The target is an acylphosphatase from Alphaproteobacteria.

Target sequence: MTCLRVHVHGLVQGVGFRDFLMQSAGHHKLDGWVRNRADGSVEALVSGPTKAVELFVSHATQGPQGAKVSAVDLHNSEPPKDKGFIRRPSI

Starting nanobody, numbered sequentially along the chain: EVQLVESGGGLVQPGRSLTLSCAASGFTVSNYLTGWYRQAPGKQRELVAAILGDDPYYADSVKGRFTISRDNAKNSIYLQMNSLRPEDTALYYCAALIKRRGYRMYWGQGTQVTVSS

Predicted structure:
């Protein structure tokens, strides 16, 4: 089990990135959340089996059609309190 | 020092095959998620294939045509590319997601594959 905070930088807002990540997390039954940040980045918390979390990160590095990912920053994090993968309000 | 060095790219005709190689140093390839991305000019970098343990992943656009494999003795990963199409033309990168104190993605410098009639 692995839990990561993922910060995706680049041309990543307004291109369906949050929906893209929610689809990936749903397919692998991962827990966490995704949100836009005021600095233009997309932030996610992702928790689950280590292989699934790592594949999620690989998909985040690509992004959806129309995205241009310039960097992905990863940090260990505490697991989410609730099950499921949800969209959180932008901050 | 982590290094990833790709080779095997070139110019080939549609329908032909190529094998890309990625020699890794500074880490053991079998311990970490490794794989291939590609980027055509003016396009986003896309995940092509990845492997950790015995379980490969493939993008839909390459399923059935490409095979990722690993040689632990040579500390290398490979991408066998069959039935190549002009759309496969790109700079192909080897990448590894390495966990030590934290996670970090490492990249090679890329090898060019050009599929042209």
């Amino acid at each position: 089990m692995t839990c990561l905070r993922v910060h995706v930088h680049g041309l990543v807002q307004g291109v369906g990135f949050r929906d893209f990540l929610m689809q990936s997390a749903g397919h692998h039954k991962l827990d966490g959340w995704v949100r836009n940040r005021a600095d233009g980045s997309v932030e996610a918390l992702v928790s689950g089996p280590t292989k699934a979390v790592e594949l999620f990160v690989s998909h985040a590095t690509q992004g959806p059609q129309g995205a241009k990912v310039s960097a992905v920053d990863l940090h260990n994090s505490e697991p989410p309190k609730d099950k499921g993968f949800i969209r959180r309000p932008s901050i | 020092e982590v290094q990833l060095v790709e080779s095997g790219g070139g110019l080939v005709q549609p329908g032909r095959s190529l094998t890309l190689s990625c020699a890794a140093s500074g880490f053991t390839v079998s311990n970490y998620l490794t794989g291939w991305y590609r980027q055509a000019p003016g396009k986003q970098r896309e995940l092509v294939a990845a492997i950790l343990g015995d379980d490969p992943y493939y993008a839909d656009s390459v399923k059935g045509r490409f095979t990722i494999s690993r040689d632990n003795a040579k500390n290398s990963i490979y991408l066998q590319m069959n039935s190549l199409r002009p759309e496969d033309t790109a700079l192909y990168y080897c990448a590894a997601l390495i966990k030590r104190r934290g996670y970090r993605m490492y990249w090679g410098q890329g090898t060019q594959v050009t599929v042209s009639s």

The structures and binding effects described here may be plausible, but all are computed predictions and none has been measured.

The first mutant is Y32H+M105P. The binder's Y32, in CDR1, has no steady contact with the target, while M105, in CDR3, grazes target T61. Flag on Y32H+M105P: a large predicted affinity loss. The complex can no longer be modelled with confidence. Little direct contact is at stake, so the cause may lie within the nanobody: proline restricts the backbone and could distort CDR3, although the histidine may also contribute.

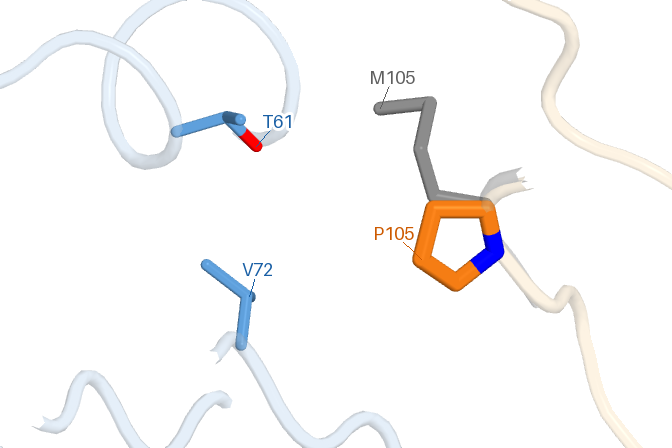
M105P on the parent's pose near target T61 and V72, with the old side chain in gray, the new one in orange and target residues in blue. Each close-up shows one of several predicted models, with close polar atoms joined by dashes; the text counts only contacts that most of the models share.

Next comes D55K+L97I. In the binder's CDR2, D55 lies against target K51, forming a salt bridge and a backbone hydrogen bond, and in CDR3, L97 rests on the target's helical E54 and V57. Basically, D55K+L97I pushes predicted binding sharply downward. No reliable pose emerges. Lysine would put a positive charge beside target K51, and isoleucine branches closer to the backbone than leucine, so either repulsion or altered shape could be responsible.

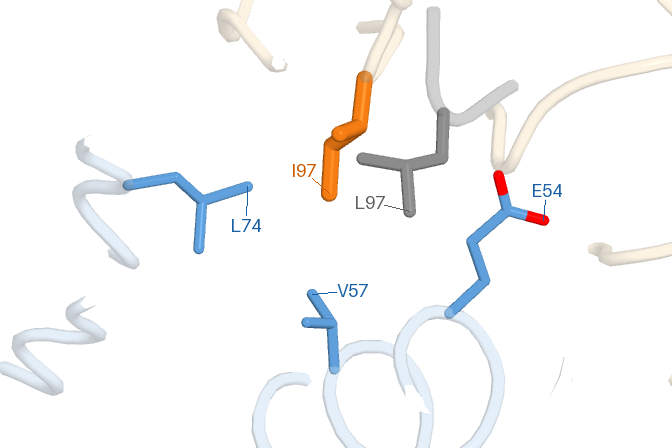
L97I beside target E54, V57 and L74.

D55H+L97V again changes the binder's partners for target K51 and for E54 and V57. Engineered into the parent sequence, these mutations are predicted to loosen binding greatly. The binder has no dependable placement. Histidine gives up the negative charge and valine has less reach than leucine, but their effects cannot be separated here.

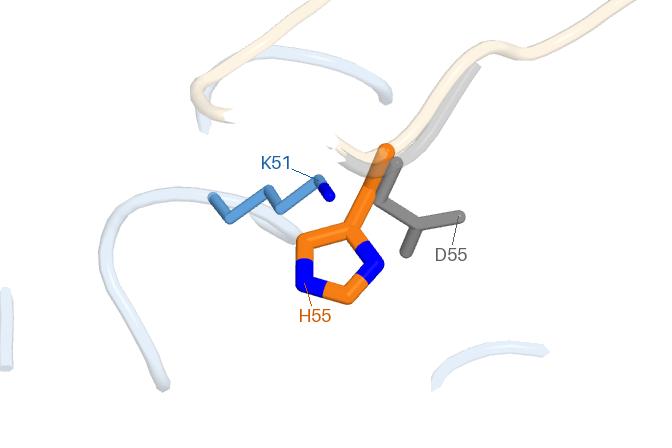
D55H on the parent's pose, next to target K51.

D55G+L97Y removes the side chain that pairs with target K51 and puts a ring where leucine meets target E54 and V57. In the presence of D55G+L97Y, modelled binding appears greatly diminished. The pose is too uncertain to read contacts from. Tyrosine may crowd the helix, and glycine may make CDR2 more flexible.

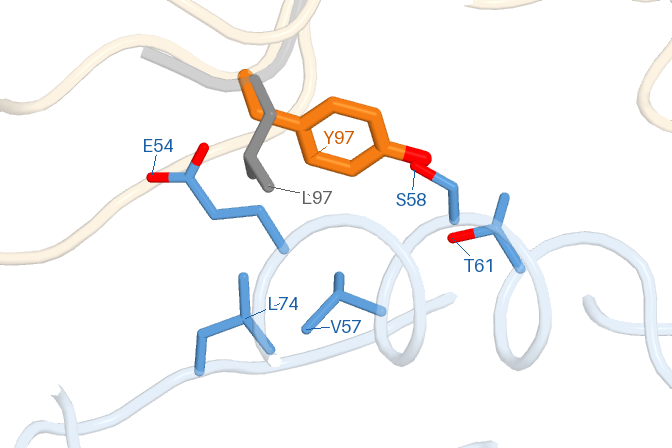
L97Y on the parent's pose, among target E54, V57, S58, T61 and L74.

L97K+Y103R introduces positive charges into CDR3. Binder L97 touches target E54 and V57, while Y103 lies against target T2, L4, E54 and L74 and hydrogen-bonds to E54. Flag on L97K+Y103R: a steep drop in expected affinity. No convincing complex forms. Positive charges might seem suited to target E54, but its neighbours here are largely nonpolar and probably favor leucine and an aromatic ring.

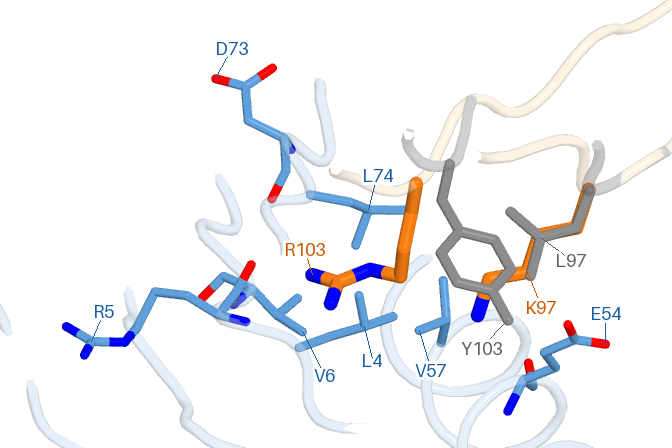
L97K+Y103R on the parent's pose, with target residues including L4, E54, V57 and L74.

In Y57P+L97D, the binder loses the CDR2 tyrosine that covers target L55 and H59, along with the leucine on target E54 and V57. Basically, the pair pushes computed binding far downward. The binding geometry is left unresolved. Aspartate could repel target E54, while proline removes the aromatic surface and may strain the backbone. The starting nanobody remains the parent sequence.

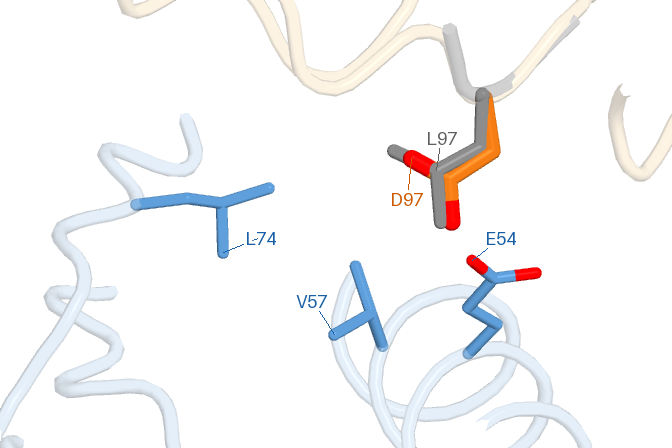
L97D on the parent's pose, facing target E54, V57 and L74.

L33H+R101L alters the binder's CDR1 residue L33, which leans on target E54, and CDR3 residue R101, which only brushes target N76. Engineered into the parent sequence, L33H+R101L tightens predicted binding, and both mutations are carried forward.

Binder H33 still meets target E54 and adds a hydrogen bond to S58, while L101 remains marginal at target N76. The binder's framework Y37 also gains a hydrogen bond to S58. Its L52 shifts from target K51 to L55, and its D55 loses the packing and backbone hydrogen bond with K51. The added polar contacts at S58 may explain the gain, though neither mutation is tested alone.

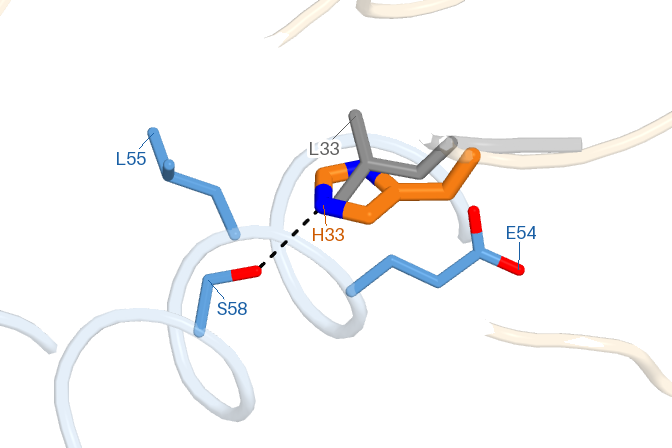
L33H alongside target E54, L55 and S58.

G102E adds a side chain at a CDR3 position with no stable target contact. In the presence of G102E, predicted binding appears enhanced, and the mutation joins the parent sequence. Binder E102 settles against target H75 and N76 and hydrogen-bonds to the N76 backbone, while neighbouring L101 gains a backbone hydrogen bond to N76. A long polar side chain probably helps fasten the loop to this target strand, and replacing glycine may also steady it.

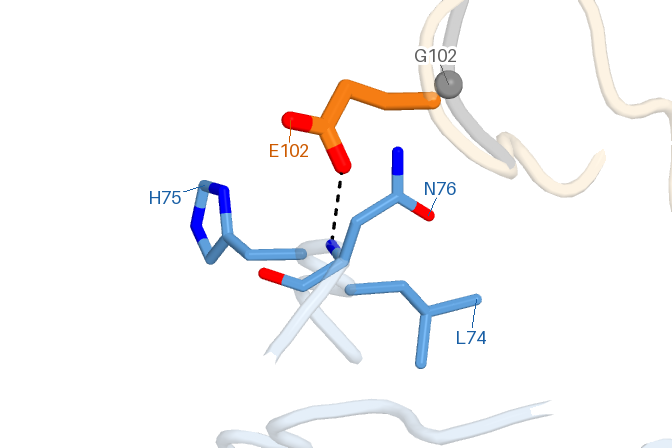
G102E with target L74, H75 and N76.

L52M+Y57I changes CDR2, where binder L52 contacts target L55, and binder Y57 covers L55 and H59, now with a hydrogen bond to H59. Flag on L52M+Y57I: a major loss of predicted affinity. The model offers no trustworthy pose. Isoleucine has neither tyrosine's flat ring nor its hydroxyl, a likely problem, although the more flexible methionine could share the blame.

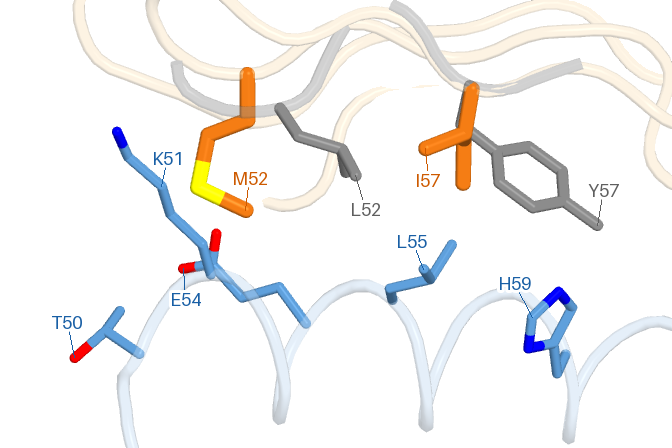
L52M+Y57I on the parent's pose, near target T50, K51, E54, L55 and H59.

T28I changes a CDR1 threonine that makes no lasting contact with the target. Basically, T28I moves predicted binding almost nowhere, and it is not kept. Isoleucine finds no steady partner either, presumably because this position lies outside the interface.

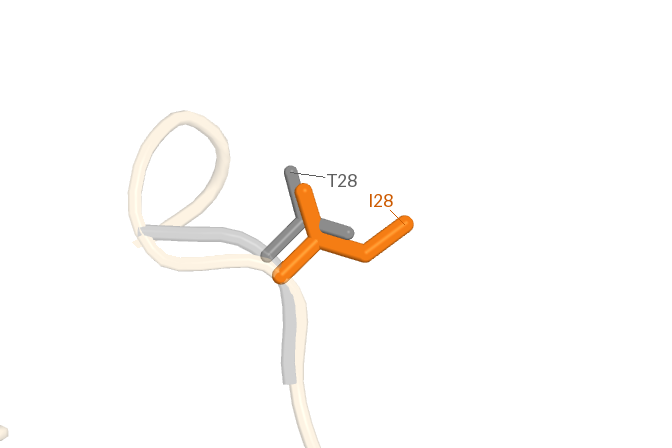
T28I, with no target residue close enough to draw.

L97V, on its own, shortens the binder side chain resting on target E54 and V57. Engineered into the parent sequence, the L97V mutation greatly loosens modelled binding. Valine only skims E54 and no longer reaches V57. Elsewhere, binder E102 loses its packing on target N76, binder M105 settles on target T61, and binder Q44 trades a hydrogen bond to the target backbone at A67 for one at G66. Leucine's reach and shape seem to matter, which fits the poor results of all the paired mutants that replace it.

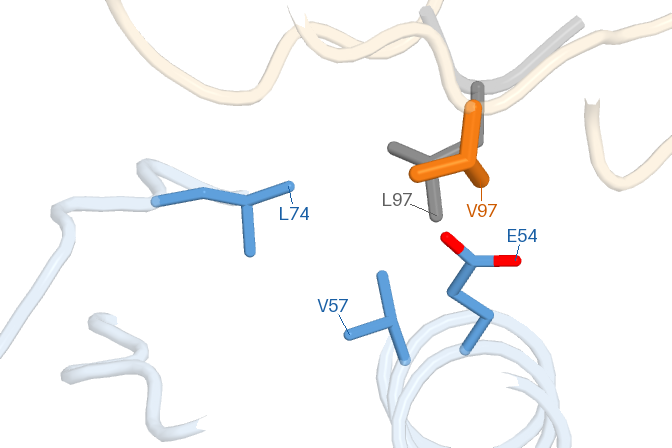
L97V opposite target E54, V57 and L74.

G53E+Y103H replaces a CDR2 glycine that skims target K51, and the CDR3 tyrosine that spans target T2, L4 and L74 while touching and hydrogen-bonding to E54. In the presence of both mutations, computed binding appears much diminished. No pose is credible enough to inspect. The smaller, more polar histidine may cover the nonpolar patch poorly, and glutamate may not fit where glycine sits, despite the nearby lysine.

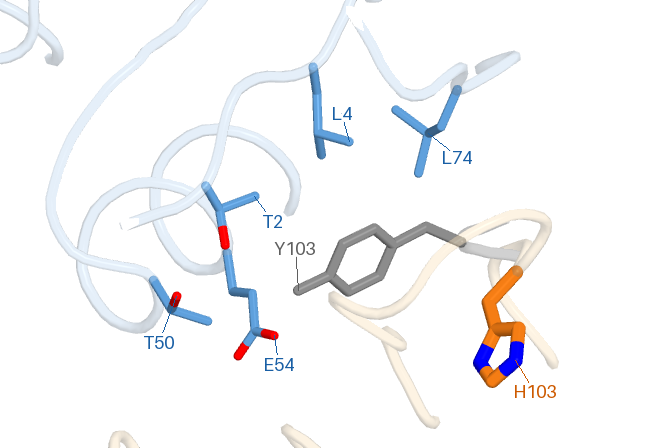
Y103H on the parent's pose, among target T2, L4, T50, E54 and L74.

Y57Q exchanges the binder's ring on target L55 and H59, and its hydrogen-bonding hydroxyl, for a flexible amide. Flag on Y57Q: a large fall in predicted affinity. This mutation alone leaves the complex without a reliable structure. Since glutamine can also form hydrogen bonds, the result suggests that tyrosine's broad, rigid surface is important.

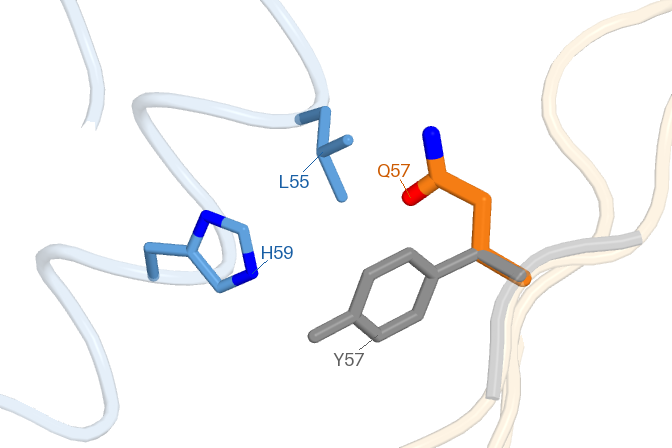
Y57Q on the parent's pose, beside target L55 and H59.

L101K puts a charge at the CDR3 position that makes a backbone hydrogen bond to target N76. Basically, L101K leaves expected binding about where it is, and the parent sequence keeps leucine. Lysine retains that bond, and binder E102 gains a further hydrogen bond to N76 without evident benefit. A contact made through the backbone probably depends little on the side chain.

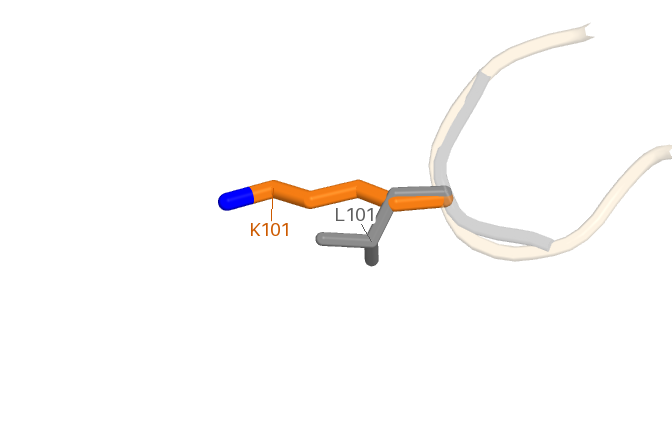
L101K, with no target residue near enough to be shown.

H33L+E102T restores leucine where binder H33 touches target E54 and hydrogen-bonds to S58, and shortens the binder residue lying along target H75 and N76. Engineered into the parent sequence, the pair is predicted to loosen binding severely. Binder L33 keeps the E54 contact but cannot make histidine's hydrogen bond, and binder Y37 loses packing and a hydrogen bond at S58. Binder T102 merely grazes target L74 and N76. Threonine is probably too short to hold the strand, and nothing offsets the losses at the helix.

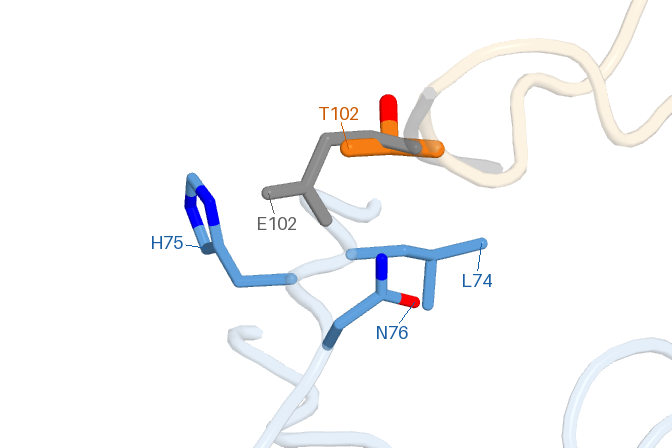
E102T near target L74, H75 and N76.

H33L+M105F replaces the same histidine at target E54 and S58, together with the CDR3 methionine that lightly touches target V57 and T61. In the presence of H33L+M105F, predicted binding appears enhanced, and this mutant becomes the parent sequence.

Binder L33 rests on target E54, while F105 fits against target V57, S58 and T61 on the helix and V72 and L74 on the strand. In the binder's framework, Y37 moves a hydrogen bond from target S58 to T61 and loses packing on both, R45 hydrogen-bonds to the T61 backbone, and L47 gains contact with target H59. The phenyl ring likely fills a largely nonpolar space well enough to outweigh the lost S58 bonds, but M105F is not tested alone.

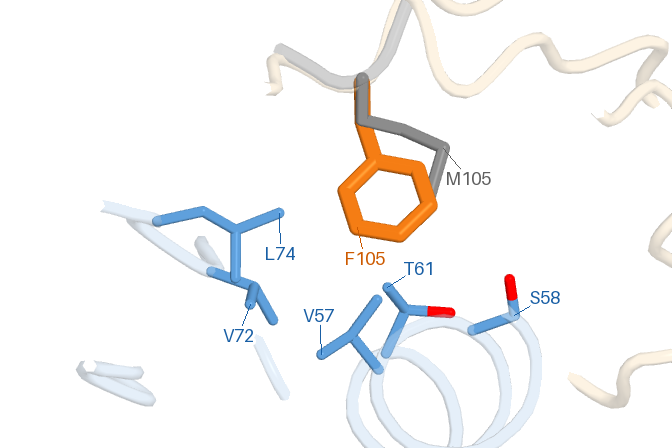
M105F among target V57, S58, T61, V72 and L74.

Y57I, now without a companion mutation, replaces the binder tyrosine that lies on target L55 and H59 and hydrogen-bonds to H59. Flag on Y57I: a large computed affinity loss. The binder cannot be placed with confidence, and the mutation is dropped. A nonpolar replacement fares as poorly as the polar glutamine, suggesting that this site favors the ring, perhaps together with its hydroxyl.

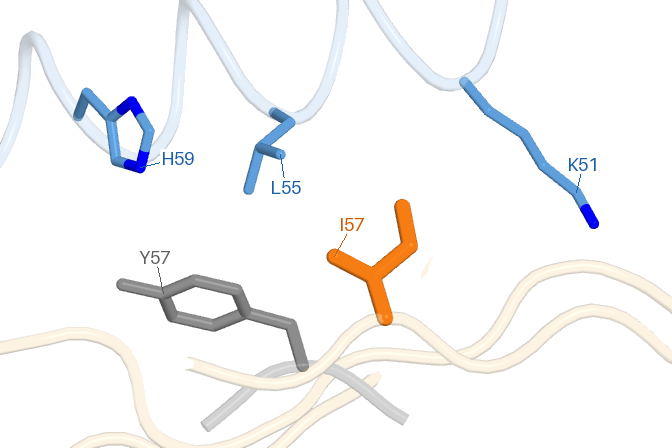
Y57I on the parent's pose, near target K51, L55 and H59.

The best design overall is R101L+G102E+M105F, with position 33 back at its original leucine. Its modelled interface is confident, and it is predicted to bind far better than the starting nanobody.

Final sequence: EVQLVESGGGLVQPGRSLTLSCAASGFTVSNYLTGWYRQAPGKQRELVAAILGDDPYYADSVKGRFTISRDNAKNSIYLQMNSLRPEDTALYYCAALIKRLEYRFYWGQGTQVTVSS

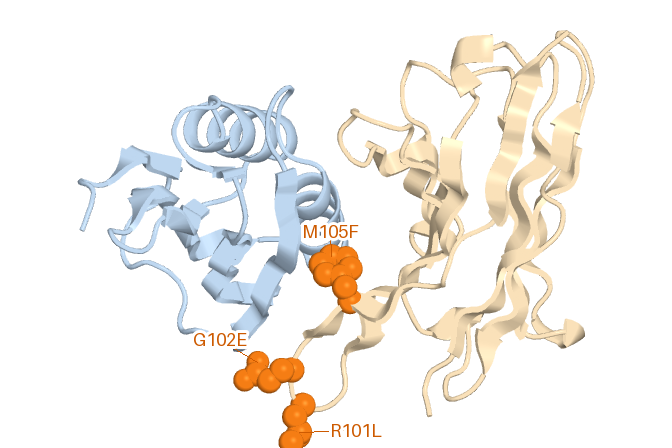
The whole final complex, with the target in pale blue, the binder in pale orange and the side chains of R101L, G102E and M105F as orange spheres.

The predictions favor a binder that covers the target's helix from E54 to Q62 and reaches onto the neighbouring strands. In CDR3, that means leucine at 97 against target E54, glutamate at 102 along target H75 and N76, and tyrosine at 103 over target L4, E54 and L74. A phenylalanine at 105 appears to bridge helix and strand. In CDR2, tyrosine at 57 is favored against target L55 and H59. Single mutations support the choices at binder positions 57, 97 and 102, whereas the evidence for 103 and 105 comes from pairs.

The binder's framework residues Y37, Q44, R45, E46, L47 and W107 add packing and hydrogen bonds along the target stretch from S58 to P64, although none is mutated here. There is more freedom at binder position 28, at 101, which takes leucine or lysine, and at 33, where histidine and leucine each appear in an improved mutant. The predictions argue against shortening L97 or removing the ring at 57, even with a replacement that looks mild. With less certainty, they also discourage charge or extra bulk at 97, a short side chain at 102, arginine or histidine at 103, and proline at 57 or 105.